Nanobody swaps against a bacterial pterin diphosphokinase

The target is bacterial 2-amino-4-hydroxy-6-hydroxymethyldihydropteridine diphosphokinase: MTRVWLALGSNLGDRARYLEAAREALPDAGVTVLRASRVAETEPVGIREQPHFLNQVLEVETSLEPRPLLDSLKQIERRLGRTARQRWGPREIDIDILRYDGRIVDEPGLHIPHAELQNRPFLLDLLEDIDSR

The starting binder is a 123-residue nanobody: QVQLQESGGGLVQAGGSLRLTCALSERSFGILRMGWFRQPPGKEREFVASLGLVSGRTHYTDSVKGRFTISRDNAENTLYLQMNSLKTEDTAVYYCAAKDFLRGGPSGEYDYWGQGTQVTVSS

The site lies around the target's C-terminal end. Its helical part offers leucines (L117, L124, L127), Q118 and an acidic run (D125, E128, D129, D131), followed by S132 and the terminal R133. Beside these are strand residues R3, W5 and R99 and loop residues D101 and G102.

All structures and binding outcomes here come from computation, not measurement. Numbering is sequential along each chain, with no antibody scheme. Every swap is in the binder and is made on the current lead, which at first is the starting design.

Trial 1. The swaps are R to K at position 57 in CDR2 and P to L at 106 in CDR3. R57 forms a salt bridge with target D129 but sits near the like-charged target R38, while P106 grazes target R3. Computed binding goes down, so the start remains the lead. The lysine keeps the bridge and the leucine rests against R3, but binder V54 and L102 lose touch with target L124 and P113, respectively. Those nonpolar losses may outweigh the gains.

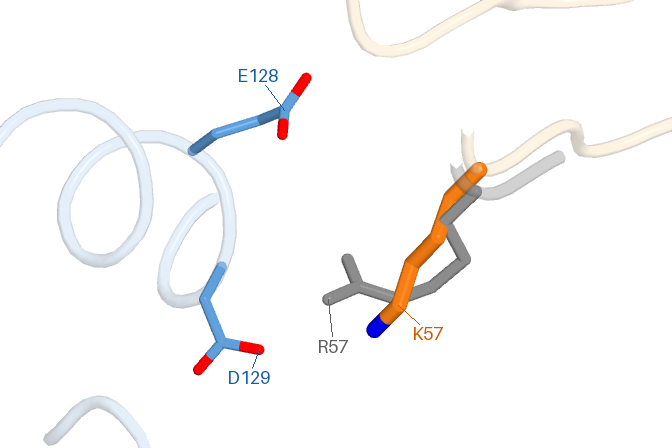
R to K at position 57 near target E128 and D129, with the old side chain gray, the new one orange and target residues blue. Throughout, dashed lines are the polar contacts of just the one model drawn; the text follows the consensus of the predictions, so the two can differ.

Trial 2. Next come F to E at position 29 in CDR1 and G to N at 105 in CDR3. F29 lies against target L117, Q118 and L124, and G105 skims target W5. This pair ranks higher and becomes the current lead. Neither new side chain makes much contact, but the pose shifts. Binder R33 gains a salt bridge to target E128, and binder R57 a hydrogen bond to that residue's backbone. Binder L102 now covers the patch F29 held, so the benefit plausibly comes from reseating the loops.

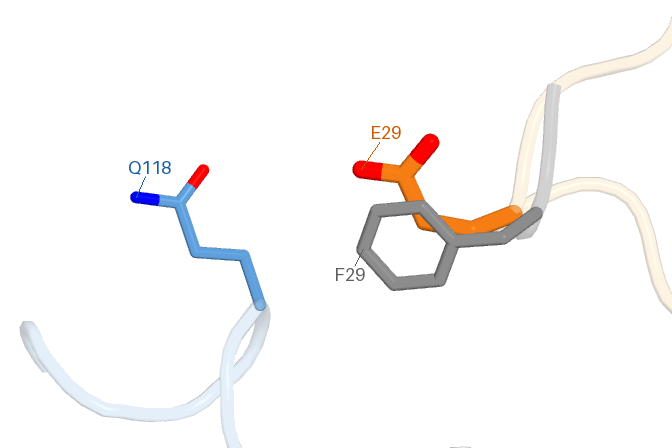
F to E at position 29 beside target Q118, with the old binder laid onto the new pose.

Trial 3. R to K at position 57 is paired with K to R at 99 in CDR3. R57 now makes salt bridges and hydrogen bonds with target E128 and D129, and binder K99 pairs with target D131. The predicted effect is strongly negative, and the model cannot place the binder reliably. Both swaps preserve charge, which suggests that side-chain shape and reach matter at one or both positions.

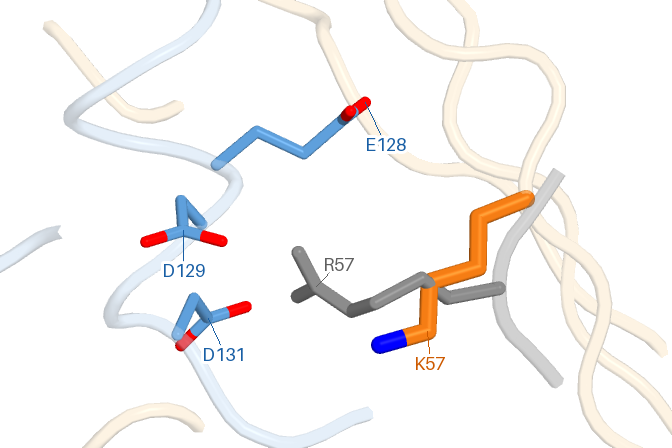
R to K at position 57, shown with target E128, D129 and D131.

Trial 4. This variant has E to S at position 29, S to T at 55 in CDR2 and S to G at 107. E29 brushes target Q118 and L124, S55 hydrogen-bonds to target E128, and S107 to target D101. It ranks far lower. T55 still bonds to E128 and adds contact with D129, but glycine has no hydroxyl to offer D101, and binder R57 loses its bridge to E128. The missing polar links are a possible cause.

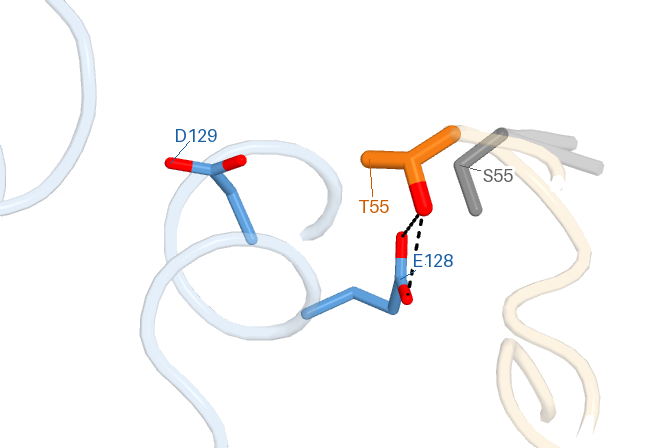
S to T at position 55 next to target E128 and D129.

Trial 5. Here G goes to L at position 30 and L to F at 102. G30 only just reaches target L124, while binder L102 covers target L117, Q118 and L124. The pair is predicted to impair binding. L30 now meets L124, and F102 trades that residue for target P113 and a backbone hydrogen bond to target R99. The pose shifts and binder R33 loses its bridge to target E128, so the added bulk may displace useful contacts.

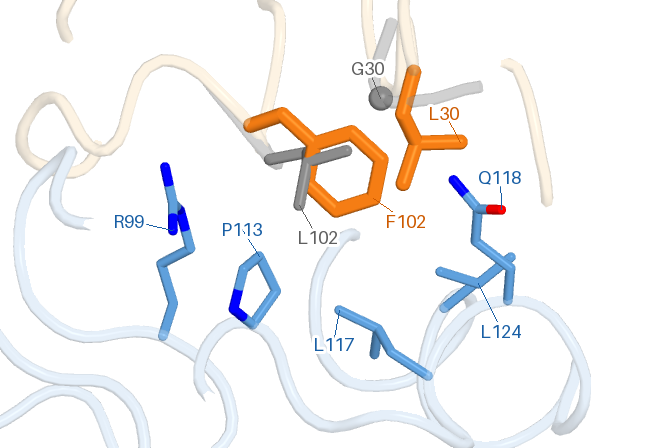
L to F at 102 and G to L at 30 with target R99, P113, L117, Q118 and L124, the old binder laid onto the new pose.

Trial 6. The swaps are R to N at position 33, S to M at 50 and N to E at 105. R33 bridges target E128 and D131 and also contacts R133, whereas S50 and N105 lightly touch target R133 and D101, respectively. Computed binding drops sharply. N33 keeps only a hydrogen bond to D131, M50 meets target S132, and E105 sits near the like-charged D101. Removing a positive charge from this acidic surface is a likely cost, though the three swaps cannot be separated.

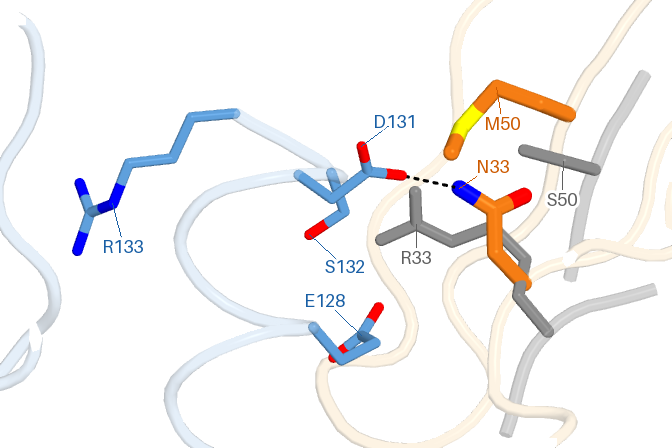
R to N at 33 and S to M at 50, with target E128, D131, S132 and R133.

Trial 7. L to Y at position 102 comes with E to I at 109. Binder L102 sits on target L117, Q118 and L124, and E109 has no lasting contact. The variant ranks lower. I109 also stays clear of the target. Y102 hydrogen-bonds to target Q118 and R99 but, like the earlier phenylalanine, leaves L124 for P113. Both results hint that leucine fits this patch better than a ring, although each aromatic came with a second swap.

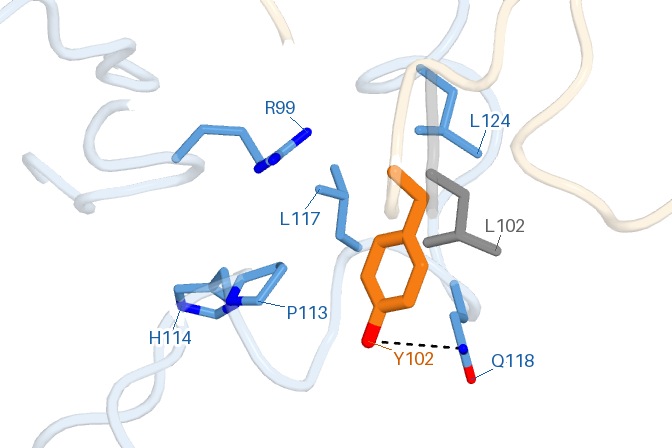
L to Y at position 102 among target R99, P113, H114, L117, Q118 and L124.

Trial 8. This trial combines R to E at position 57, F to A at 101 and Y to F at 110. R57 pairs with target E128 and D129, binder F101 lies across target L127, E128 and D131, and Y110 contacts and hydrogen-bonds to target R133. The set is predicted to diminish binding greatly, and no dependable pose emerges. An acid facing acids, a missing ring and a lost hydroxyl could each contribute.

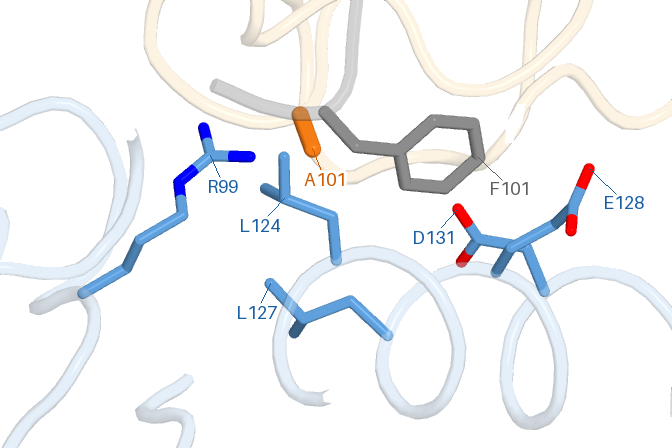
F to A at position 101, with target R99, L124, L127, E128 and D131.

Trial 9. Now S goes to R at position 50, H to E at 59 and P to I at 106. S50 grazes target R133, H59 leans on it, and P106 rests on target W5, R99 and D101. The predicted effect is heavily negative. Neither R50 nor E59 holds a steady contact, and I106 exchanges D101 for target L127. Binder R33 also lets go of target E128, which suggests a disturbance beyond the swapped positions.

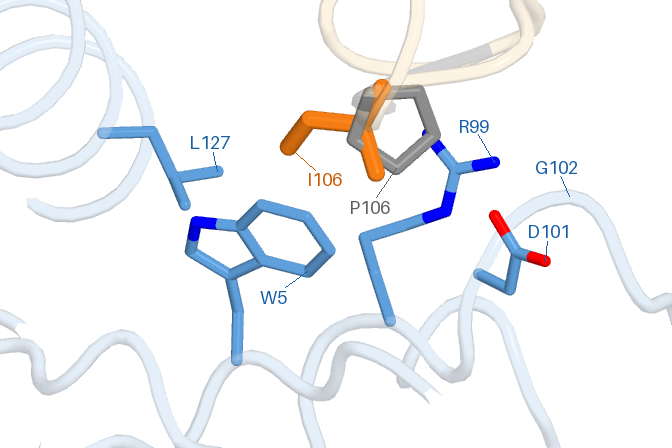
P to I at position 106 near target W5, R99, D101, G102 and L127.

Trial 10. Three residues become glycine: L to G at position 32, S to G at 50 and R to G at 57. L32 contacts target L124 and E128, S50 skims target R133, and R57 bridges target E128 and D129. Computed binding goes far down. G32 scarcely reaches E128, the other two make no lasting contact, and binder R33 and F47 lose their side-chain contact with R133. Stripping these side chains probably leaves too little surface against the target, and it may loosen the loops.

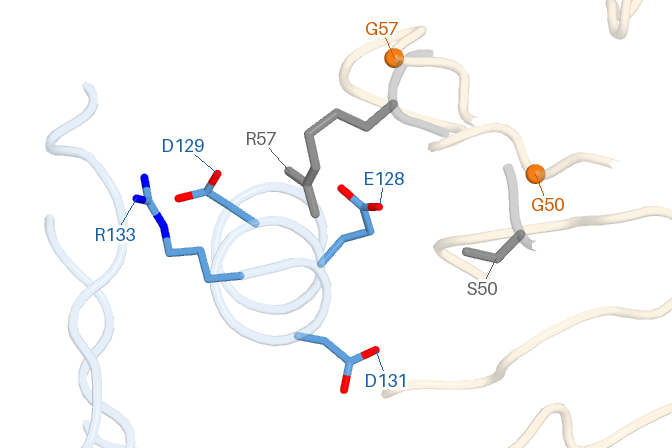
R to G at 57 and S to G at 50, with target E128, D129, D131 and R133.

Trial 11. The swaps are L to E at position 32, G to R at 52 and F to I at 101. L32 touches target L124 and E128, G52 lies just within reach of E128, and binder F101 spans target L127, E128 and D131. This design ranks much lower, with its placement uncertain. Possible causes are an acid beside E128, crowding at 52 and the loss of a broad, flat ring at 101.

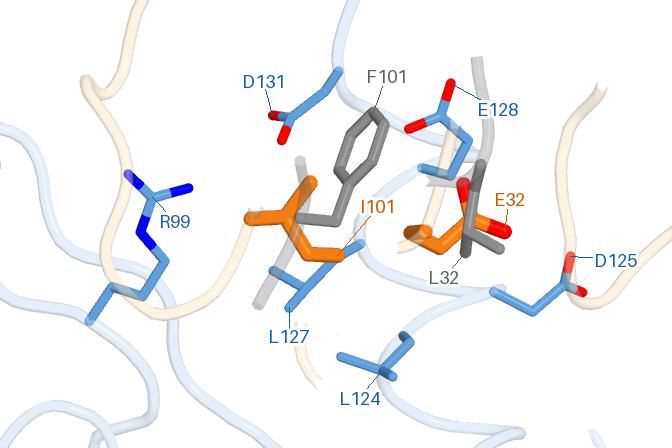
F to I at 101 and L to E at 32, with target R99, L124, D125, L127, E128 and D131.

Trial 12. R to K at position 33 joins R to F at 57 and N to D at 105. R33 engages target E128, D131 and R133, R57 engages target E128 and D129, and N105 brushes target D101. The trio is predicted to improve binding and becomes the current lead. K33 keeps just the bridge to D131, while F57 settles against target S132 and R133. Binder H59 gains a hydrogen bond to the S132 backbone, and binder S55 a backbone hydrogen bond to E128, though binder F47 and Y110 release R133. A better CDR2 fit may explain the gain, and position 57 evidently need not be positive. D105 sits near the like-charged D101, so the contacts give no reason to credit it.

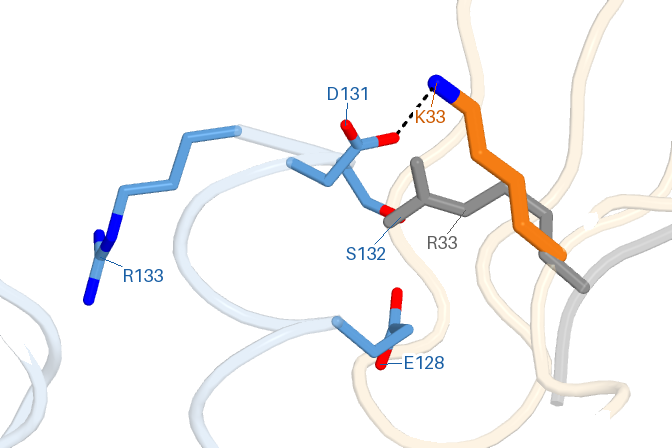
R to K at position 33 with target E128, D131, S132 and R133.

Trial 13. This variant carries L to K at position 32, K to Y at 33 and F to R at 101. L32 and binder F101 lie against the target's helix around L124, L127 and E128, and K33 pairs with target D131. Computed binding falls steeply, and the model settles on no trustworthy pose. Despite the acidic surroundings, positive charges may be poor substitutes for these two nonpolar side chains. Tyrosine also cannot make the salt bridge.

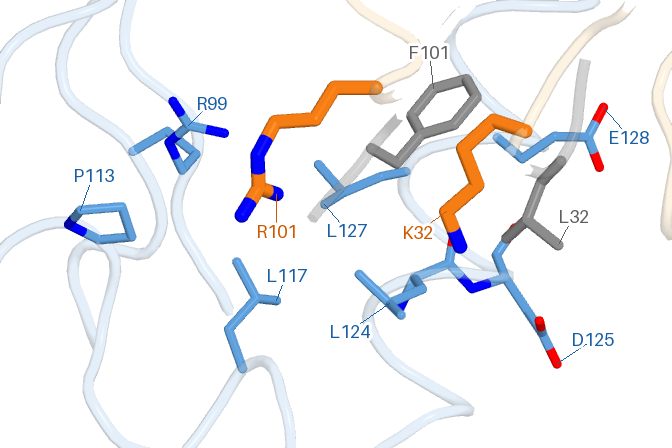
F to R at 101 and L to K at 32 with target R99, P113, L117, L124, D125, L127 and E128, the variant laid onto the earlier design's pose.

Trial 14. The swaps are L to F at position 53, P to V at 106 and S to G at 107. L53 makes faint contact with target E128, P106 sits on target W5, R99 and D101, and S107 hydrogen-bonds to D101. The predicted effect is severely negative, and the binder's position is unresolved. Replacing a rigid proline and putting glycine next to it may make CDR3 too flexible, though F53 could also contribute.

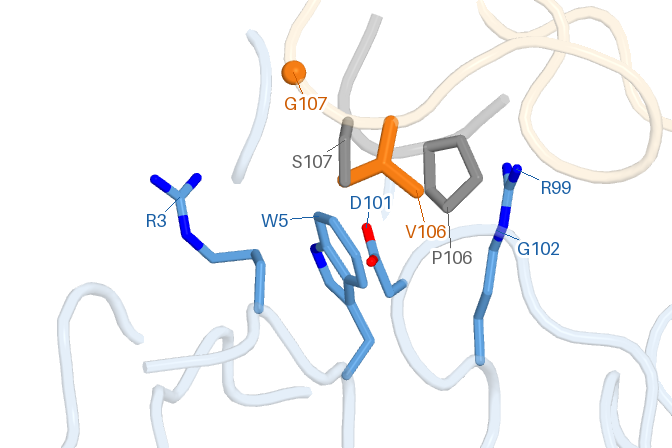
P to V at 106 and S to G at 107, with target R3, W5, R99, D101 and G102.

Trial 15. L to Y at position 53 is combined with S to A at 107. Again, L53 grazes target E128 and S107 bonds to target D101. The pair ranks lower. Y53 finds no steady partner, A107 touches target W5 instead of bonding to D101, and binder F57 comes away from target S132 and R133. Every variant lacking the hydroxyl at 107 has ranked lower, which suggests that it helps, although none changes it alone.

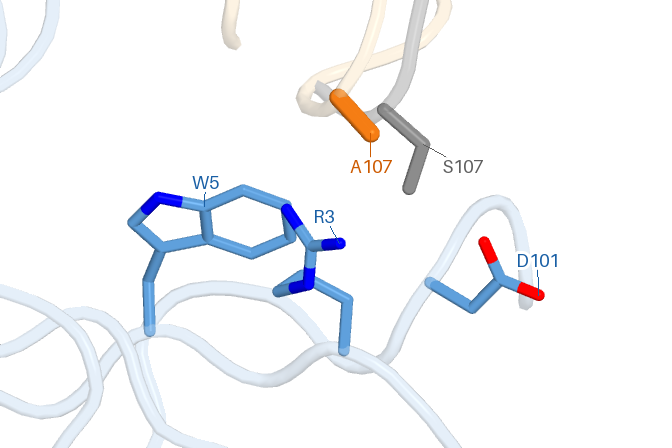
S to A at position 107 near target R3, W5 and D101.

Trial 16. Here G goes to L at position 52 and G to A at 104. G52 skims target E128 and S132, and the G104 backbone hydrogen-bonds to target R99. These swaps are predicted to impair binding badly. The binder takes a different pose, with L52 against target D125, E128 and D129, and A104 without steady contact. As with the earlier arginine, there may be no room for a large side chain at 52, and the CDR3 turn may need its glycine.

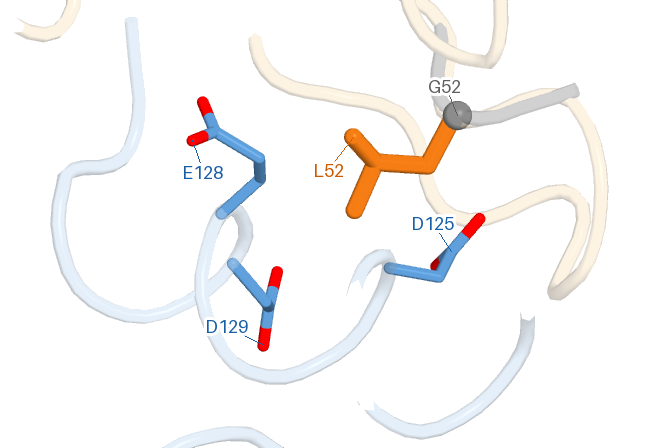
G to L at position 52 with target D125, E128 and D129, the old binder laid onto the new pose.

The best design overall is the lead from trial 12. It differs from the start by F to E at 29, R to K at 33, R to F at 57 and G to D at 105. It ranks far higher than the start, and its interface is predicted with confidence.

Its sequence is: QVQLQESGGGLVQAGGSLRLTCALSERSEGILKMGWFRQPPGKEREFVASLGLVSGFTHYTDSVKGRFTISRDNAENTLYLQMNSLKTEDTAVYYCAAKDFLRGDPSGEYDYWGQGTQVTVSS

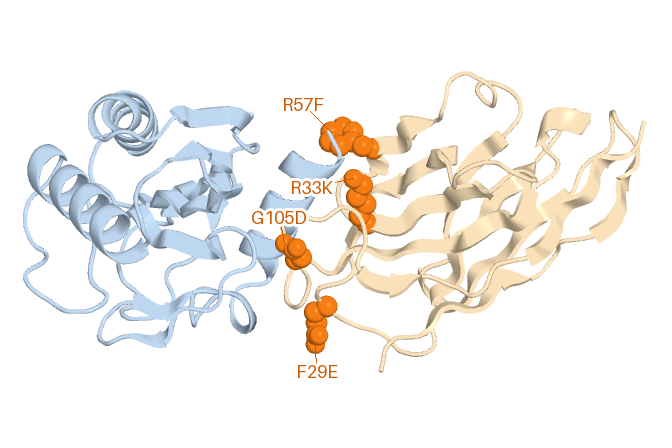
The whole final complex, with the target pale blue, the binder pale orange and the side chains that differ from the start as orange spheres.

So what does this target want? Since every trial changes several residues, the position-by-position advice is inference. The predictions favor nonpolar cover for the target's helical surface: leucine at binder 32 for L124 and E128, phenylalanine at 101 for L127, E128 and D131, and leucine at 102 for L117, Q118 and L124. They also favor lysines at binder 33 and 99 facing target D131.

In CDR2, the favored arrangement has V54 and S55 hydrogen-bonding to target E128, with F57 and H59 against target S132 and R133. In CDR3, it has the G104 backbone bonding to target R99, P106 resting on target W5, and the S107 hydroxyl reaching target D101.

The predictions argue against charged residues at binder 32, bulk at 52, aromatics at 53 or 102, and removing the positive charge at 33. They also disfavor replacing F101, P106 or S107. Even a swap that preserves charge or adds contacts can rank lower, so judge it by what happens across the whole interface.